# Mutating a helical minibinder against a gamma-butyrobetaine hydroxylase-like domain

Target, a gamma-butyrobetaine hydroxylase-like N-terminal domain-containing protein from a Chloroflexota bacterium: MAVIEVDIRENGIRLVWSDSEDTMLDHRFLRLSCGCAHCVEELTNKKLLDPDSVPQDIKAEDFLFVGRYAVQFLWSDGHYTGIYPFDILRELSNTNQN

Starting minibinder, 79 residues: RRRFERLFKFYFKNLRRLIREGGDRGAIRRILRKLKKLLKGSREYRNELRRLARELLRRGDEEIIDEIEELVREFAREQ

Folding the sequences together gives this model.
């Protein structure tokens, strides 16, 4: 299952999937879900990212596809090291139902 | 501008990584297009692009080198 389109909007990040499903992820939710080594401890998987350090108005500013398996985002706080595999993005899309 | 600087840093770091790793040529071209758009009418970061072109010369990927040199030339002439 692959992401074929990423559309960054004011109210969220729209993902178009190869099975024709559209999903929407909240900006702050996705930023807080970053799994990079700065945000998550490698050996324990403990969150290192303090939620209060992420602005309430955080926005994705652009994206790049990484290979054929992931998306990398640039965030308005300058964070850019987060690479989100497609399977992780699908799981996040399924859990972002609050 | 801070957004301009964040975008340049994002594109440039990924471009360098892709080139050093022998990454997908399509991905490299897409980043070059984003850089061209970002740098249109601006002289900022010309020296960084020139340093990257020299590094690429040592690696021998002639098509990518040509695209970066063309970008640098266009940037230098669009004053």

The site spans target strand residues Glu61 to Val66 and Gln72 to Leu74, plus loop residues Gly67, Arg68, Ser76, Gly78 and Tyr80. The binder meets it with helices 1 and 2. All structures and binding effects here are computed and would need experiments to confirm them. Each candidate adds mutations to the baseline, the best design so far, and is compared with it.

Candidate 1. Y11I with I31V ranks far lower. In the baseline, binder Tyr11 on helix 1 hydrogen-bonds to target Asp62, and Ile31 on helix 2 rests against target Leu64. Isoleucine cannot donate that bond, and valine is a carbon shorter. The variant has no reliable pose, and either change could be responsible.

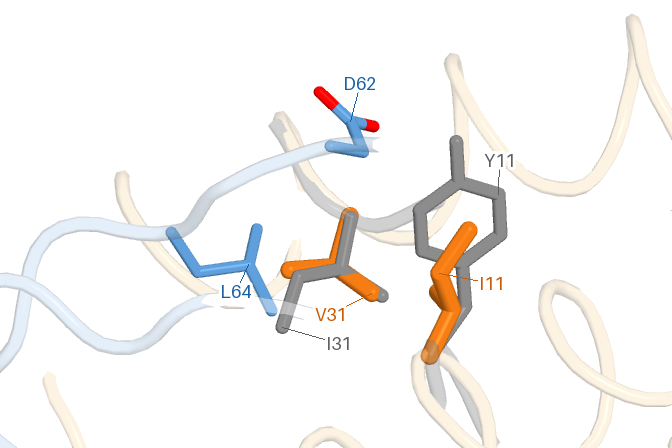
Y11I and I31V overlaid on the baseline pose near target Asp62 and Leu64, with old side chains gray, new ones orange and target residues blue. Each close-up shows one of several predicted models, with close polar atoms joined by dashes; the text goes by what most predictions agree on, which may be fewer bonds.

Candidate 2. R6Q with F10A is computed to be strongly unfavorable. On helix 1, Arg6 forms a salt bridge with target Glu61 and lies against Leu74 and Ser76. Phe10 contacts target Asp62, Phe63, Leu64, Gln72, Phe73, Leu74 and Tyr80. Losing both a charge and a central ring plausibly explains why no dependable binding mode emerges.

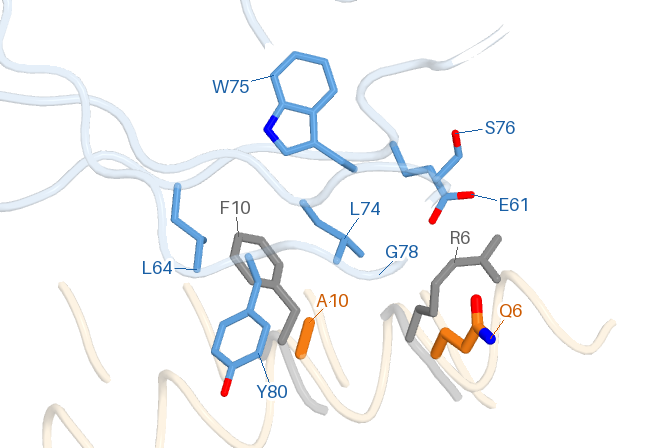
R6Q and F10A overlaid on the baseline pose, with target Glu61, Leu64, Leu74 and Tyr80.

Candidate 3. K36A ranks higher and becomes the baseline. Neither lysine nor alanine at this helix 2 position touches the target consistently, so contacts do not explain the gain. Alanine may simply favor the helix.

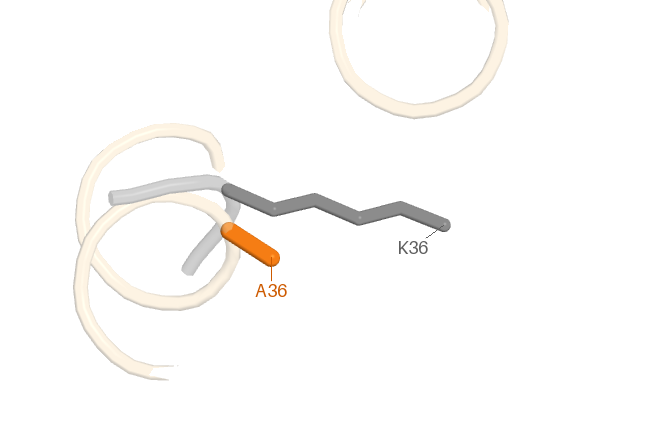
K36A, with no target residue close enough to draw.

Candidate 4. K13A, N14G and D24P together give a much poorer predicted binder. On helix 1, Ala13 loses the lysine's contact with target Tyr80, and Gly14 only grazes Leu64, where asparagine had packed. Loop position 24 has no stable contact before or after. The binder shifts: Arg6 leaves target Glu61, Leu74 and Ser76 for Tyr80, while Arg3 pairs with Glu61 and Arg17 reaches Val66. These new contacts apparently do not compensate.

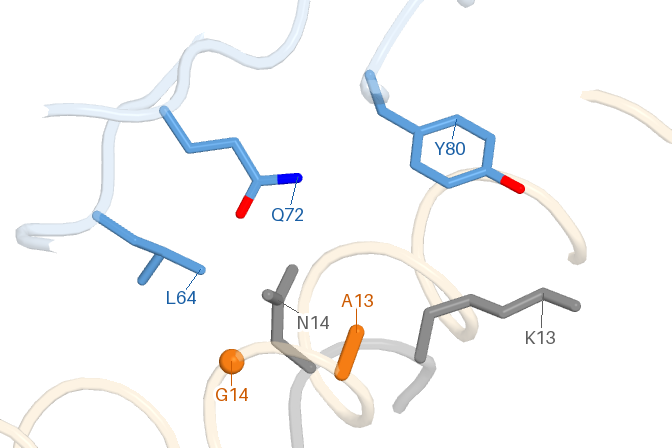
K13A and N14G with target Leu64, Gln72 and Tyr80.

Candidate 5. With L7N, the modelled interface deteriorates sharply. Leu7 on helix 1 sits against target Asp62 and Leu74. Asparagine is similar in size but polar and less suited to a helix, and the variant cannot be placed with confidence. The position likely needs a hydrophobic partner for Leu74.

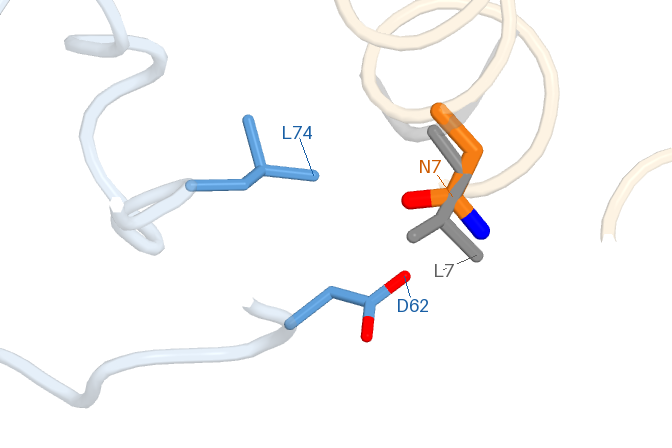
L7N with target Asp62 and Leu74.

Candidate 6. G23A ranks about level, and the baseline stays. This binder loop position makes no lasting target contact with or without the added methyl group.

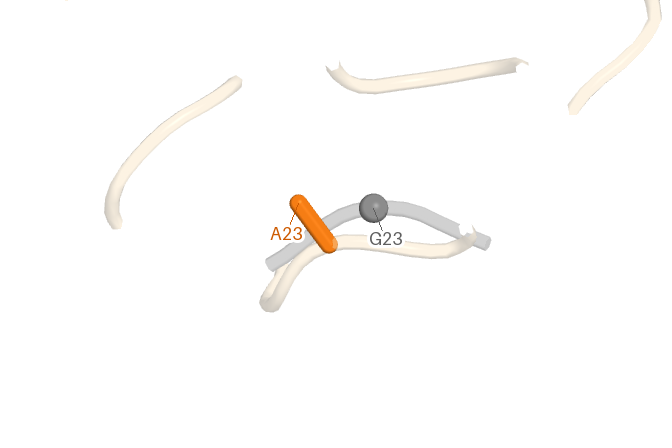
G23A, with no target residue within drawing range.

Candidate 7. D24P with G41K ranks far lower. Both are binder loop positions without persistent target contacts in either design, so the contacts offer no explanation. Adding proline or removing glycine restricts the backbone and could disturb a turn, but the two effects are not separated.

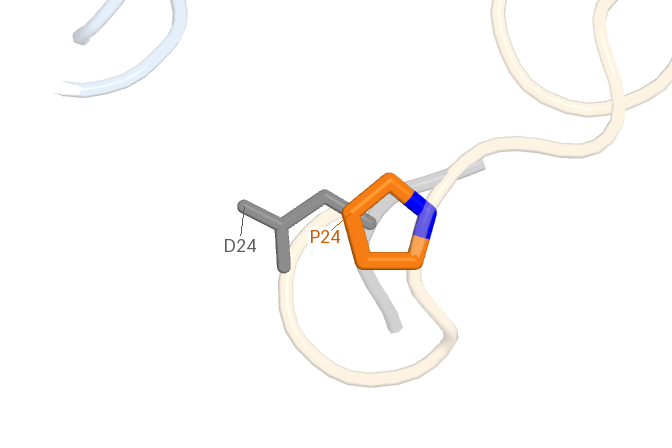
D24P, with no target residue near enough to show.

Candidate 8. R6L with F10L is a far poorer predicted binder, with no trustworthy pose. Leucine at position 6 cannot replace the salt bridge to target Glu61. At position 10 it stays hydrophobic but lacks the broad ring that spanned both target strands. Hydrophobicity alone seems insufficient for this pair.

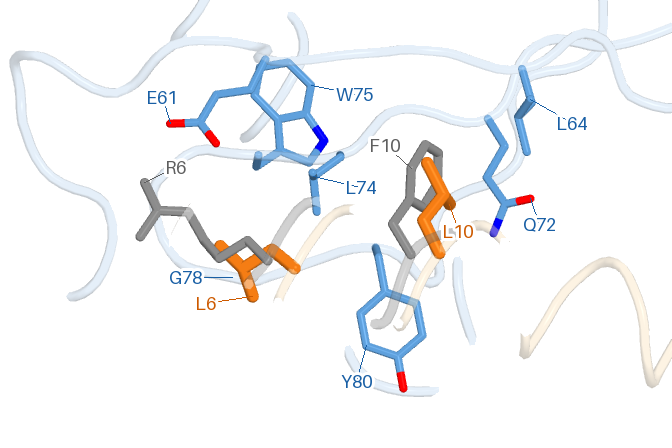
R6L and F10L with target Glu61, Leu64, Gln72, Leu74 and Tyr80.

Candidate 9. R6K, Y11F and K34L are computed to be very unfavorable together. Lys6 keeps the charge that paired with target Glu61, but has less reach and no guanidinium group. Phe11 lacks the hydroxyl that bonded to target Asp62, and Leu34 on helix 2 removes a salt bridge to the same residue. No pose is reliable. Depriving Asp62 of both partners may matter, though no mutation is isolated.

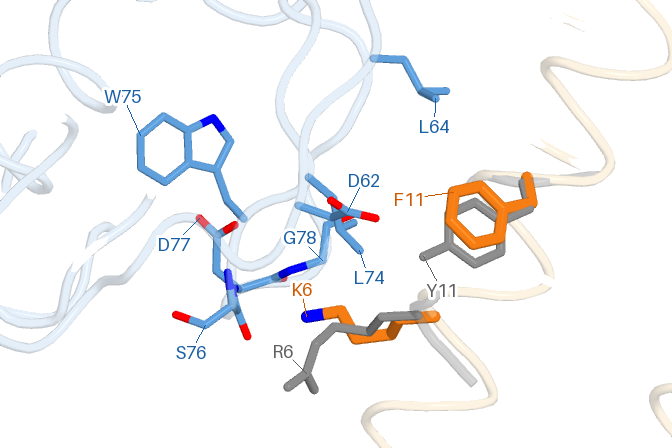
R6K and Y11F overlaid on the baseline pose, with target Asp62, Leu64, Leu74 and Ser76.

Candidate 10. R6Q alone ranks far lower. Baseline Arg6 pairs with target Glu61 and lies along Leu74, Ser76 and Gly78, whereas the shorter, neutral glutamine leaves the placement uncertain. This mutation is thus sufficient for a loss like that of candidate 2, which therefore says little about Phe10 itself.

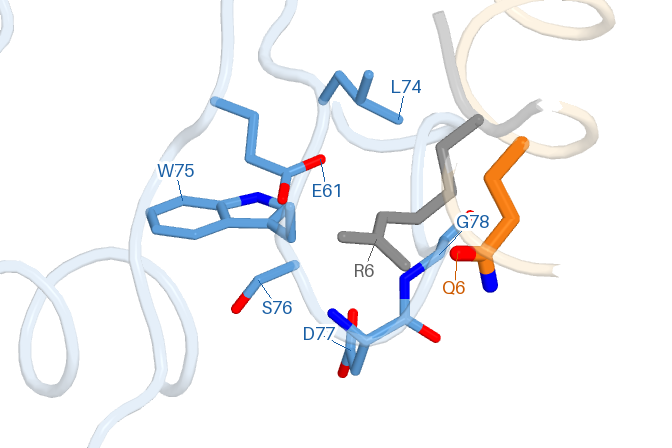
R6Q overlaid on the baseline pose, with target Glu61, Leu74, Ser76 and Gly78.

Candidate 11. Y11K makes the modelled interface deteriorate severely. Lysine could in principle pair with target Asp62, yet no convincing pose results. Tyrosine's rigid ring probably positions its hydroxyl, or supports the binder's fold, in a way a flexible chain cannot.

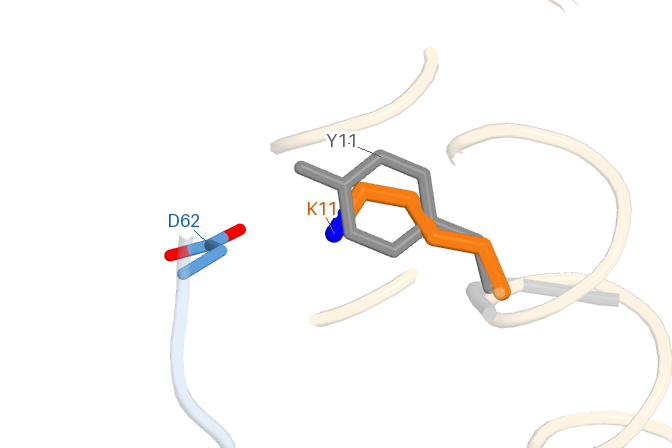
Y11K overlaid on the baseline pose beside target Asp62.

Candidate 12. R3Y with I31W ranks far lower. Arg3 on helix 1 touches target Glu61 and hydrogen-bonds to its backbone, while Ile31 meets Leu64. Tyrosine removes a positive charge near an acidic residue, and tryptophan may crowd Leu64. With no credible pose, both explanations remain tentative.

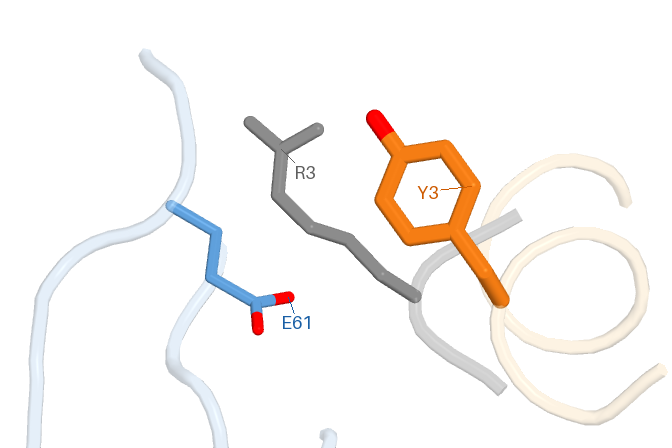
R3Y overlaid on the baseline pose beside target Glu61.

Candidate 13. K9V with A27N gives a better predicted binder, and both are carried forward. Val9 on helix 1 gives up the lysine's contact with target Tyr80. On helix 2, where Ala27 had no regular contact, Asn27 packs against target Phe65 and hydrogen-bonds to the backbone of Phe65 and Gly67. An amide suits exposed backbone groups, making this the likelier source of the gain, though it is not tested alone.

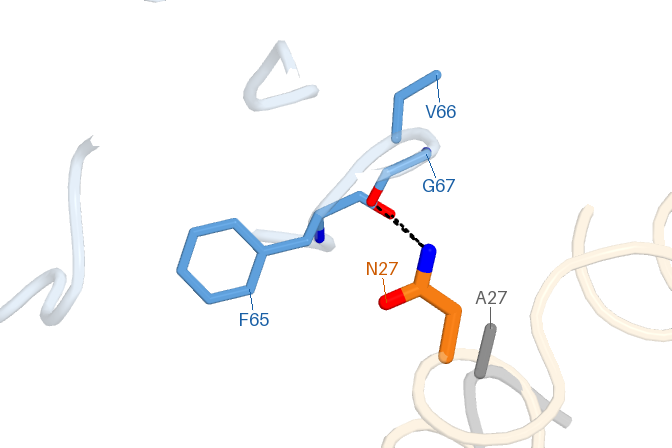
A27N with target Phe65, Val66 and Gly67.

Candidate 14. L18E with D24P is computed to be favorable and sets the new baseline. Leu18 on helix 1 had no sustained contact, but Glu18 hydrogen-bonds to the backbone of target Gly67. Asp24, which in the outgoing baseline forms a salt bridge with target Arg68, gives way to a proline nestled against Gly67 and Arg68. Binder Asn14 and Arg17 gain hydrogen bonds to target Gln72, and Arg17 also meets Val66. Meanwhile, Arg3 releases Glu61 and Arg6 leaves Ser76. D24P also appears in candidates 4 and 7, so its effect may depend on context, or the accompanying mutations may have caused those losses.

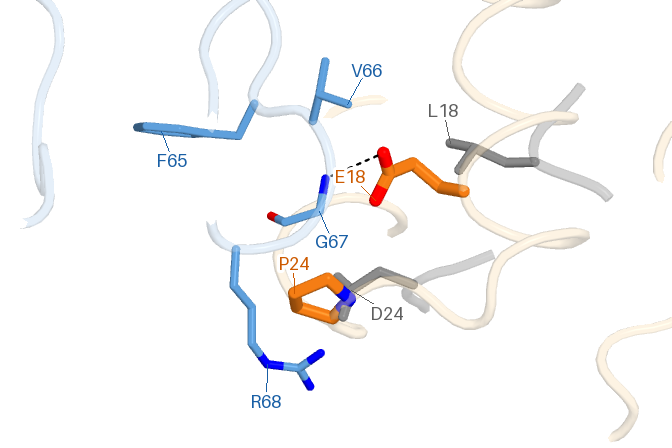
L18E and D24P with target Phe65, Val66, Gly67 and Arg68.

Candidate 15. With R1S, N14G and E44R, the modelled interface improves, and all three are kept. Position 1 at the terminus and position 44 on helix 3 have no steady contacts before or after. Gly14 loses asparagine's hydrogen bond to target Gln72 and only brushes Leu64, so contacts do not account for the improvement. Asn14 is dispensable here, which hints that K13A contributed to the loss in candidate 4, although that baseline differed.

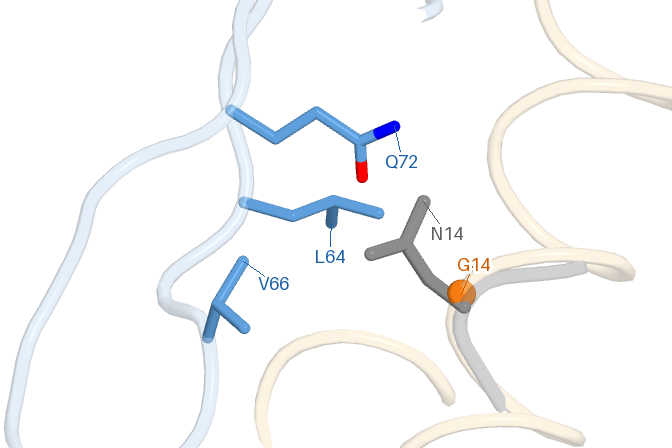
N14G with target Leu64, Val66 and Gln72.

Candidate 16. R6E, K13Q and E18M rank far lower, leaving the baseline unchanged. Glu6 abandons target Glu61 and Leu74 for Gly78 and Tyr80, plausibly through charge repulsion. Gln13 scarcely reaches Tyr80, and Met18 exchanges the Gly67 backbone bond for packing against Leu64. As the binder shifts, Pro24 loses Gly67 and Arg68, and Asn27 loses its bond to Gly67. Binder Arg30 gains a salt bridge to target Asp62 and a bond to the Phe63 backbone, evidently too little to offset this.

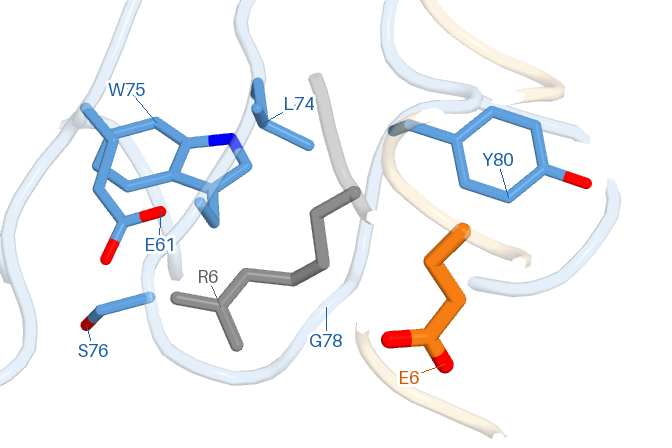
R6E with target Glu61, Leu74, Gly78 and Tyr80.

The best design is candidate 15, carrying R1S, K9V, N14G, L18E, D24P, A27N, K36A and E44R. It ranks far higher than the start and has a confidently predicted interface.

Final sequence: SRRFERLFVFYFKGLRREIREGGPRGNIRRILRKLAKLLKGSRRYRNELRRLARELLRRGDEEIIDEIEELVREFAREQ

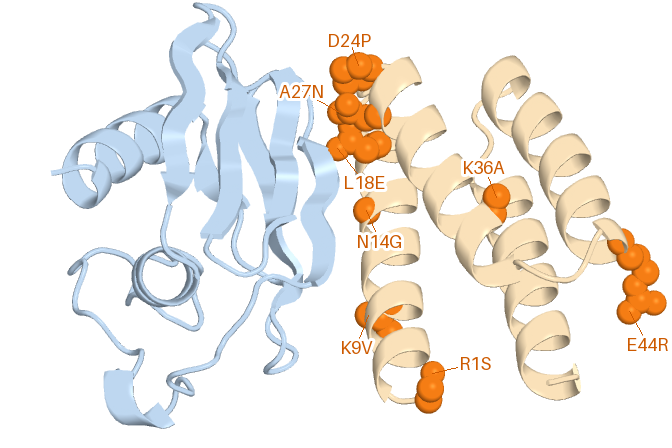
The final complex, with the target pale blue, the binder pale orange and side chains that differ from the start as orange spheres.

The predictions favor a hydrophobic center bordered by specific polar contacts. Binder Phe10 spans the target strands, Leu7 covers target Leu74, and Ile31 meets Leu64. The target's acidic edge is best served by arginine at position 6 for Glu61, and by Tyr11 and Lys34 for Asp62, while Lys13 lies against target Tyr80. Single mutations support Arg6, Leu7 and Tyr11 directly; the case for the others rests on contacts and combined changes.

Around target Phe65 to Arg68, the favored designs offer backbone hydrogen-bond partners at Glu18 and Asn27 and a compact proline at position 24. Binder Arg17 adds contacts to target Val66 and Gln72, and Arg30 to Phe65. The predictions argue against removing or reversing the charge at position 6, making position 7 polar, or replacing Tyr11 with a flexible cation. Shortening Lys13 or resizing Phe10 or Ile31 also calls for caution, though these changes are only seen in combination.